# Design review: a minibinder for the ABM domain-containing protein of Hypocrea atroviridis

Target sequence, possibly one domain of the protein: MADKQAHEIIVVYFKDGIDYKEQLDTMKQIGINSSKTDGFISREMFHCEPDNRWVDYFIWRDMAAADESIKNSKVIPGATELFAKIDSDKSVWSRYYKVVDE

Starting minibinder, 94 residues: SKKEEHEKNKKILEELVKGILEALEKLKEKYKDNEEAVKVIEDMIEFVEDAAAIFLEEYKGNITKKTVENFLDFVKFFFLRYEKELKEKLAESQ

Here is the predicted structure of the unmutated complex.
């Protein structure tokens, strides 16, 4: 089987009334246990200030590792309140293989 | 009283969980011949069961209206992930 890295991009918007500091703290916390999943490679976060939009970017060993990571995401201390801050209607979860120019 | 509100909201949460699980079981039956789609739906069922257990334990004795709302938001966010995966498995089996 070909072993291809999974590139997971999560575009996150927060609900109204949640300031930048709280958004940043939330983003930091929601990824902690995901990065403990077997097959985790890296995590980077980006913020677009004008649109108040976040990107949470994970790289996984393969798609199976990305699938397994969800089990660790839901057991974060305080998860029940953290994910409630996110505007799911505006947010996007997507997964990709990197396009290689060859 | 707080105890009465807790028991009322706990019942609401439990009925909501039951309704979601029943809908997922119907979806699983609809796609029963697609093994990969069934696996995604089973993962969704397990997720809802785990989420319910987490919420019931974390808010033991103090389930409020906000607790129920937060549960829905929690499930909704993670279903964005599962929905994409399910669509992929249904398309591959064509």
């Amino acid at each position: 089987m070909a072993d291809k890295q999974a590139h997971e991009i999560i575009v996150v918007y927060f609900k109204d009334g949640i300031d930048y500091k709280e958004q940043l703290d939330t983003m930091k916390q929601i990824g902690i246990n995901s990065s403990k999943t077997d097959g985790f490679i890296s995590r980077e976060m980006f913020h677009c200030e004008p649109d108040n939009r976040w990107v949470d970017y994970f790289i996984w060993r393969d798609m199976a590792a990305a699938d397994e990571s969800i089990k660790n995401s839901k057991v974060i201390p305080g998860a029940t309140e953290l994910f409630a801050k996110i505007d799911s209607d505006k947010s996007v979860w997507s997964r990709y293989y990197k396009v290689v120019d060859e | 009283s707080k105890k009465e509100e807790h028991e009322k909201n706990k019942k609401i949460l439990e009925e909501l969980v039951k309704g979601i699980l029943e809908a997922l079981e119907k979806l699983k039956e609809k796609y029963k011949d697609n093994e990969e789609a069934v696996k995604v739906i089973e993962d969704m069922i397990e997720f809802v069961e785990d989420a319910a257990a987490i919420f019931l334990e974390e808010y033991k004795g103090n389930i409020t209206k906000k607790t129920v709302e937060n549960f829905l938001d929690f499930v909704k966010f993670f279903f964005l992930r599962y929905e994409k995966e399910l669509k992929e498995k249904l398309a591959e089996s064509q």

The site is largely helical. Target I70, A79, F83 and I86 form a nonpolar surface with target W93, which lies on a strand. Polar target residues around it include D67, K74, T80, E81, S88 and D89. The binder meets this site with helices 2 and 3.

All structures and binding effects here are computed, not measured. Each variant is compared with the working design, the best design up to that point. Residues belong to the binder unless labeled as the target's.

## R81N

R81, in helix 3, forms salt bridges with target E8 and D67 and rests against target D67, I70, W93 and R95. In the R81N variant, the predicted bond with the target is stronger than in the starting design.

N81 touches only target W93, while F47 gains contact with target I70. Removing a positive charge beside target R95 may outweigh the lost salt bridges. R81N is carried forward.

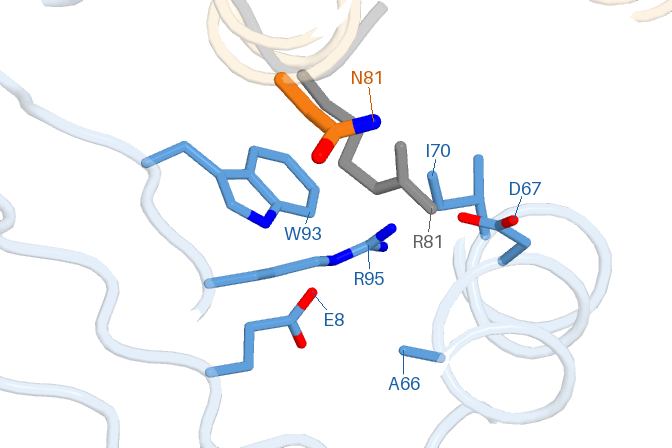
R81N, with the old side chain in gray, the new one in orange and target residues, including E8, D67, W93 and R95, in blue. In every panel, a dashed line is a polar contact in that particular model; the text follows the consensus of the predictions, so the two can differ.

## L80R

L80, in helix 3, lies against target S88, S91 and W93. Predicted affinity for L80R is severely compromised.

The binder can no longer be placed reliably, so its contacts are unknown. A long, charged side chain probably fits this spot poorly. L80 stays.

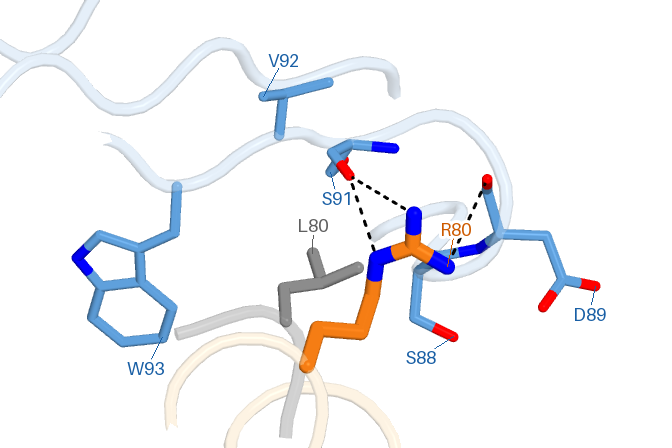
L80R beside target S88, D89, S91 and W93.

## E58Y

E58, in helix 2, touches target T80 and hydrogen-bonds to it. Tyrosine here weakens the computed affinity for the target.

Y58 turns to target P77 and G78, and target T80 trades packing with Y59 for N70 and F74. The new packing apparently does not repay the lost hydrogen bond. E58 is kept.

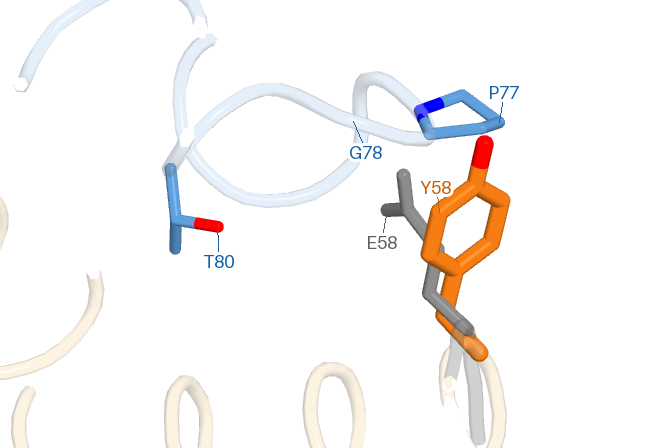
E58Y near target P77, G78 and T80.

## Y82L

Y82, in helix 3, leans on target I70. Y82L in the binder is predicted to weaken binding greatly.

L82 makes no lasting target contact, and F47 also loses target I70. Leucine seems too short to cover that residue, and a new backbone hydrogen bond between D73 and target S88 does not compensate. Y82 remains.

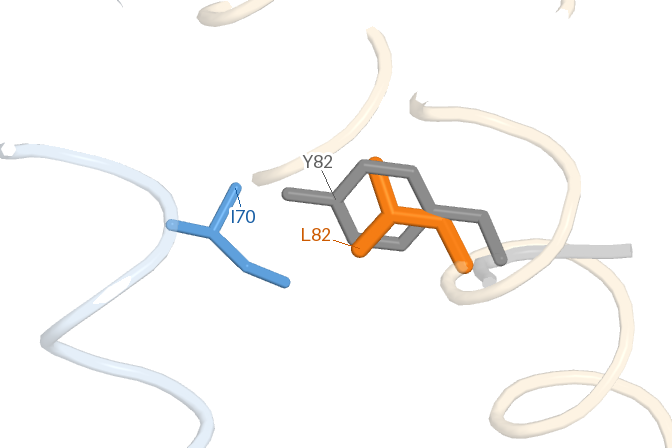
Y82L with target I70.

## F78Y

F78, in helix 3, sits among target I70, S73, F83 and W93. The modeled change adds a hydroxyl to its ring, and it appears to impair binding.

Y78 hydrogen-bonds to target S73 and the backbone of target S73 and K74, but F47, Y59 and L80 lose contacts. Accommodating the hydroxyl in this mostly nonpolar pocket may shift the binder. The substitution is dropped.

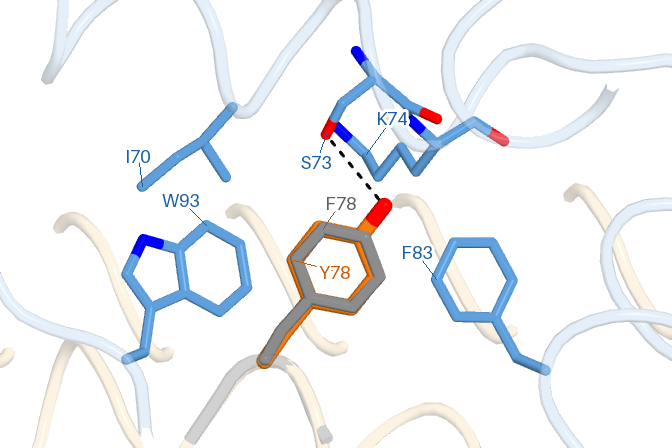
F78Y among target I70, S73, K74, F83 and W93.

## L80I

Isoleucine replaces the leucine that meets target S88, S91 and W93. In this variant, the bond with the target is expected to be weaker than in the working design.

I80 keeps the same partners, while E58 moves from target T80 to the backbone of target G78. The contacts do not clearly explain the loss, and leucine is retained.

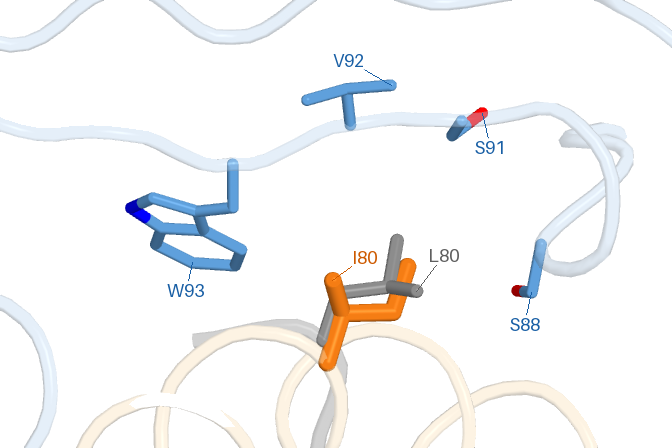
L80I beside target S88, S91, V92 and W93.

## F78L

Leucine replaces the ring lodged between target I70, S73, F83 and W93. The predicted affinity is heavily compromised.

L78 reaches the same residues, but F47 leaves target I70 and E58 leaves target T80. A smaller, nonaromatic side chain probably fills the pocket less well. F78 stays.

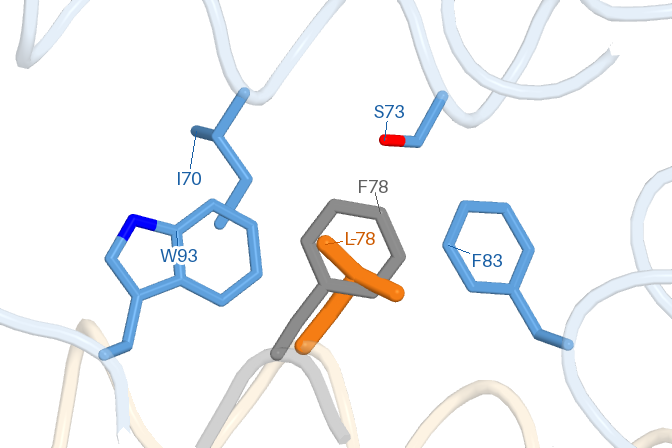
F78L among target I70, S73, F83 and W93.

## L13F

L13, in helix 1, has no stable contact with the target. Phenylalanine here improves the computed affinity.

F13 also stays off the target. Elsewhere, N70 and F71 replace F55 and E58 against target T80, and E58 hydrogen-bonds to the backbone of target G78. The effect is presumably indirect, perhaps through packing between the binder's helices. L13F joins R81N in the working design.

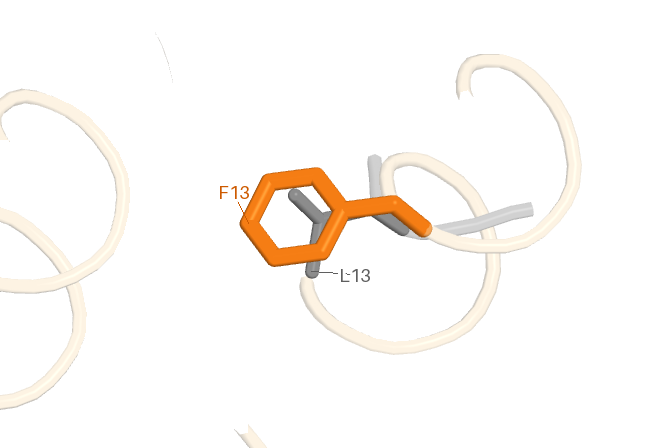
L13F, with no target residue close enough to be drawn.

## F78Y with F13 present

In the updated working design, F78 still contacts target I70, S73, F83 and W93. Tyrosine in this setting greatly weakens predicted binding.

Y78 keeps those partners and hydrogen-bonds to target S73, but target S88 loses its backbone hydrogen bond with F77 and its packing with L80. Again the hydroxyl seems to cost more than it returns, and it is rejected.

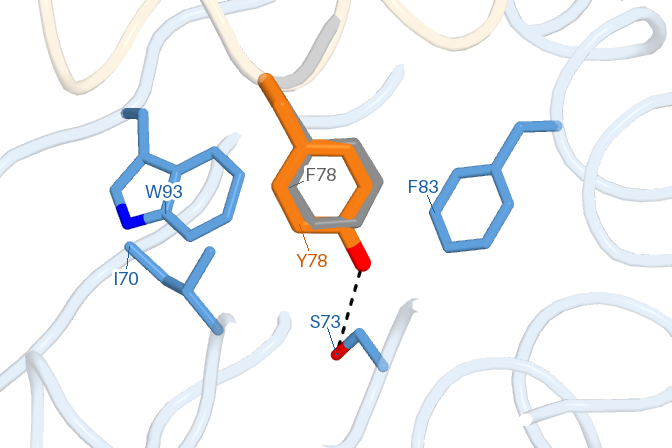
F78Y surrounded by target I70, S73, F83 and W93.

## F78D

Aspartate takes the place of the same ring, next to target I70, S73, F83 and W93. As modeled, it appears to impair binding severely.

No dependable bound arrangement emerges. Aspartate likely leaves the pocket underfilled, and burying its charge would mean stripping away water. The working design is unchanged.

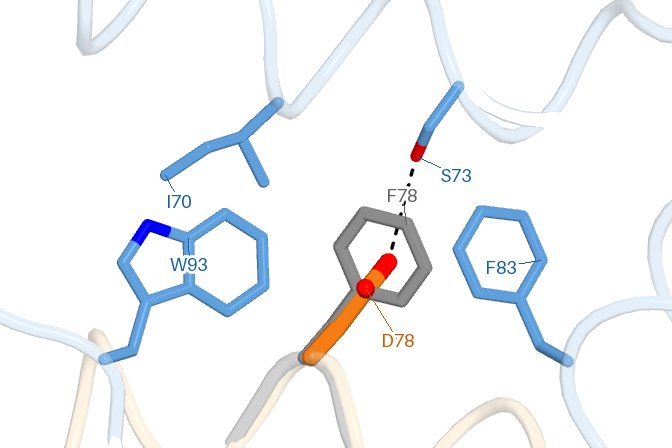
F78D with target I70, S73, F83 and W93.

## K76H

K76, in helix 3, touches target S88 and forms a salt bridge with target D89. In the K76H variant, the computed bond with the target is weaker than in the working design.

H76 retains target S88 but loses the salt bridge, probably because histidine is shorter and mostly uncharged. E58 also comes near the like-charged target E81. K76 is kept.

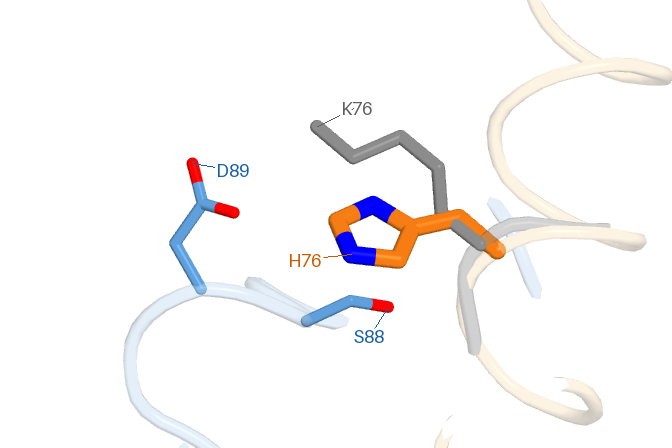
K76H beside target S88 and D89.

## Y59L

Y59, in helix 2, rests on target E81 and hydrogen-bonds to it. Predicted affinity for Y59L is compromised.

L59 contacts target T80 instead, and neighboring contacts rearrange around that threonine. Leucine cannot donate a hydrogen bond to the glutamate, which plausibly explains the loss. Y59 remains.

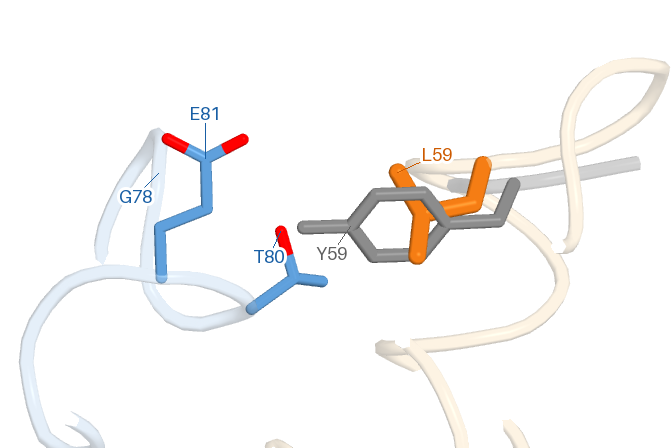
Y59L near target G78, T80 and E81.

## D50I

D50, in helix 2, lies against target K74 and forms a salt bridge with it. Isoleucine here sharply weakens the modeled affinity.

I50 touches target K71 and V75, while F47, I54 and F74 all lose target K74. The aspartate may hold that lysine where its neighbors can pack around it. E46 gains a salt bridge with target K71, but D43 approaches the like-charged target D67. D50 stays.

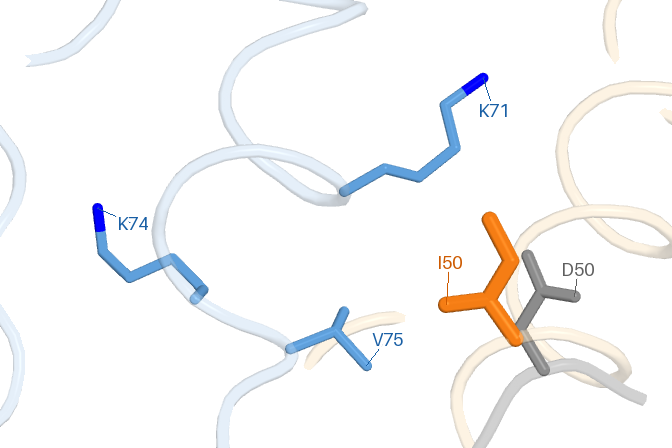
D50I beside target K71, K74 and V75.

## F78L with F13 present

Leucine again replaces the ring that contacts target I70, S73, F83 and W93, now in the design carrying F13. F78L in this binder is predicted to weaken binding.

L78 reaches only target F83 and W93, and F77 loses target I10. Although N81 gains a hydrogen bond to target R95, the pocket again looks underfilled. Phenylalanine is retained.

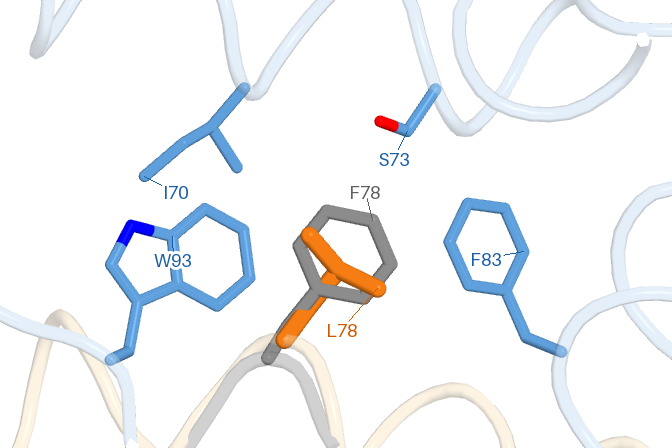
F78L with target I70, S73, F83 and W93.

## F74I

F74, in helix 3, contacts target K74, A79, T80 and F83. What is modeled here is isoleucine, and it appears to impair binding greatly.

I74 keeps only target A79 and F83, and F55 replaces F71 against target T80. The short, branched side chain may lack the necessary reach. It is not adopted.

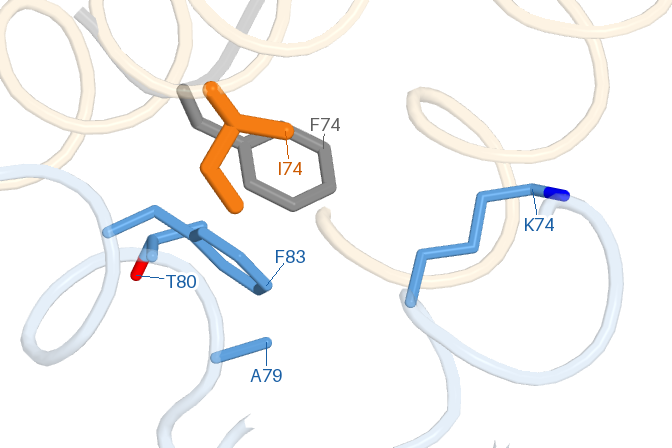
F74I among target K74, A79, T80 and F83.

## F74M

Methionine replaces the same phenylalanine, which touches target K74, A79, T80 and F83. In this variant, the predicted bond with the target is stronger than in the working design.

M74 gives up target K74 but keeps the other partners, including the target T80 that isoleucine misses. A long, flexible side chain may follow this surface better than a ring or a short branch. F74M is carried forward.

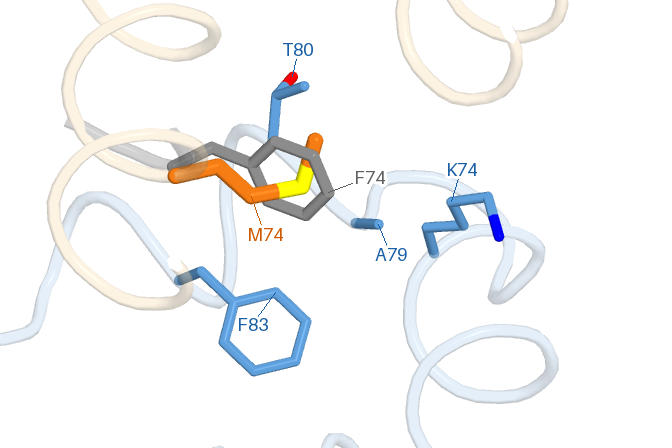
F74M among target K74, A79, T80 and F83.

## E15A

E15, in helix 1, makes no persistent target contact. Predicted affinity for E15A is essentially unaltered.

A15 makes none either, consistent with a position that contributes little to the interface. E15 stays.

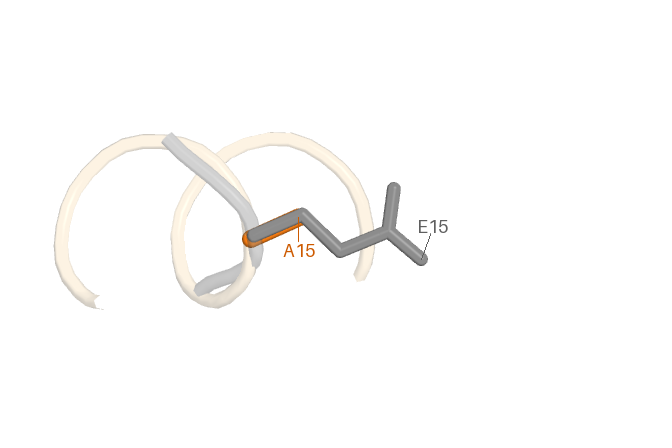
E15A, with no target residue near enough to be shown.

## The design with L13F, F74M and R81N

The best design overall carries these substitutions. It is predicted to bind far better than the starting design, and its interface is modeled with confidence.

Final sequence: SKKEEHEKNKKIFEELVKGILEALEKLKEKYKDNEEAVKVIEDMIEFVEDAAAIFLEEYKGNITKKTVENFLDMVKFFFLNYEKELKEKLAESQ

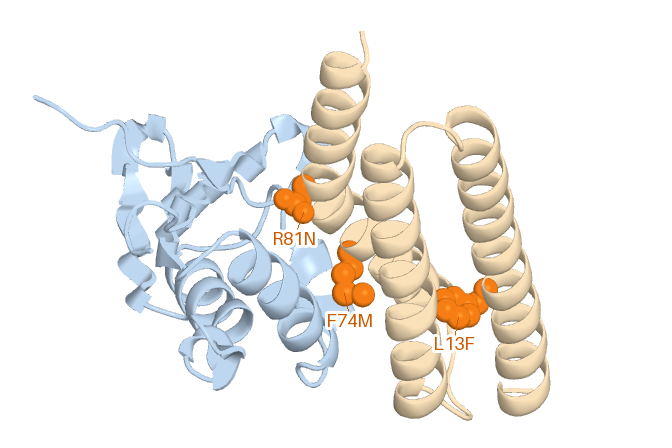
The final complex, with the target in pale blue, the binder in pale orange and the side chains changed by L13F, F74M and R81N as orange spheres.

## What this target wants from a binder

The predictions favor a nonpolar core on helix 3, with F77 and F78 against target F83 and W93. Phenylalanine at 78 is preferred to smaller, hydroxylated or charged replacements. Position 74 does best with flexible methionine, 80 with leucine, and 82 with tyrosine rather than the shorter leucine. At 81, neutral asparagine is favored over an arginine beside target R95.

Around that core, the predictions favor matched polar partners: D50 for target K74, K76 for target D89, and Y59 for target E81. They also prefer glutamate to tyrosine at 58 and, away from the interface, phenylalanine to leucine at 13. They argue against breaking those polar pairs, placing aspartate at 78 or arginine at 80, and using isoleucine at 74 or 80.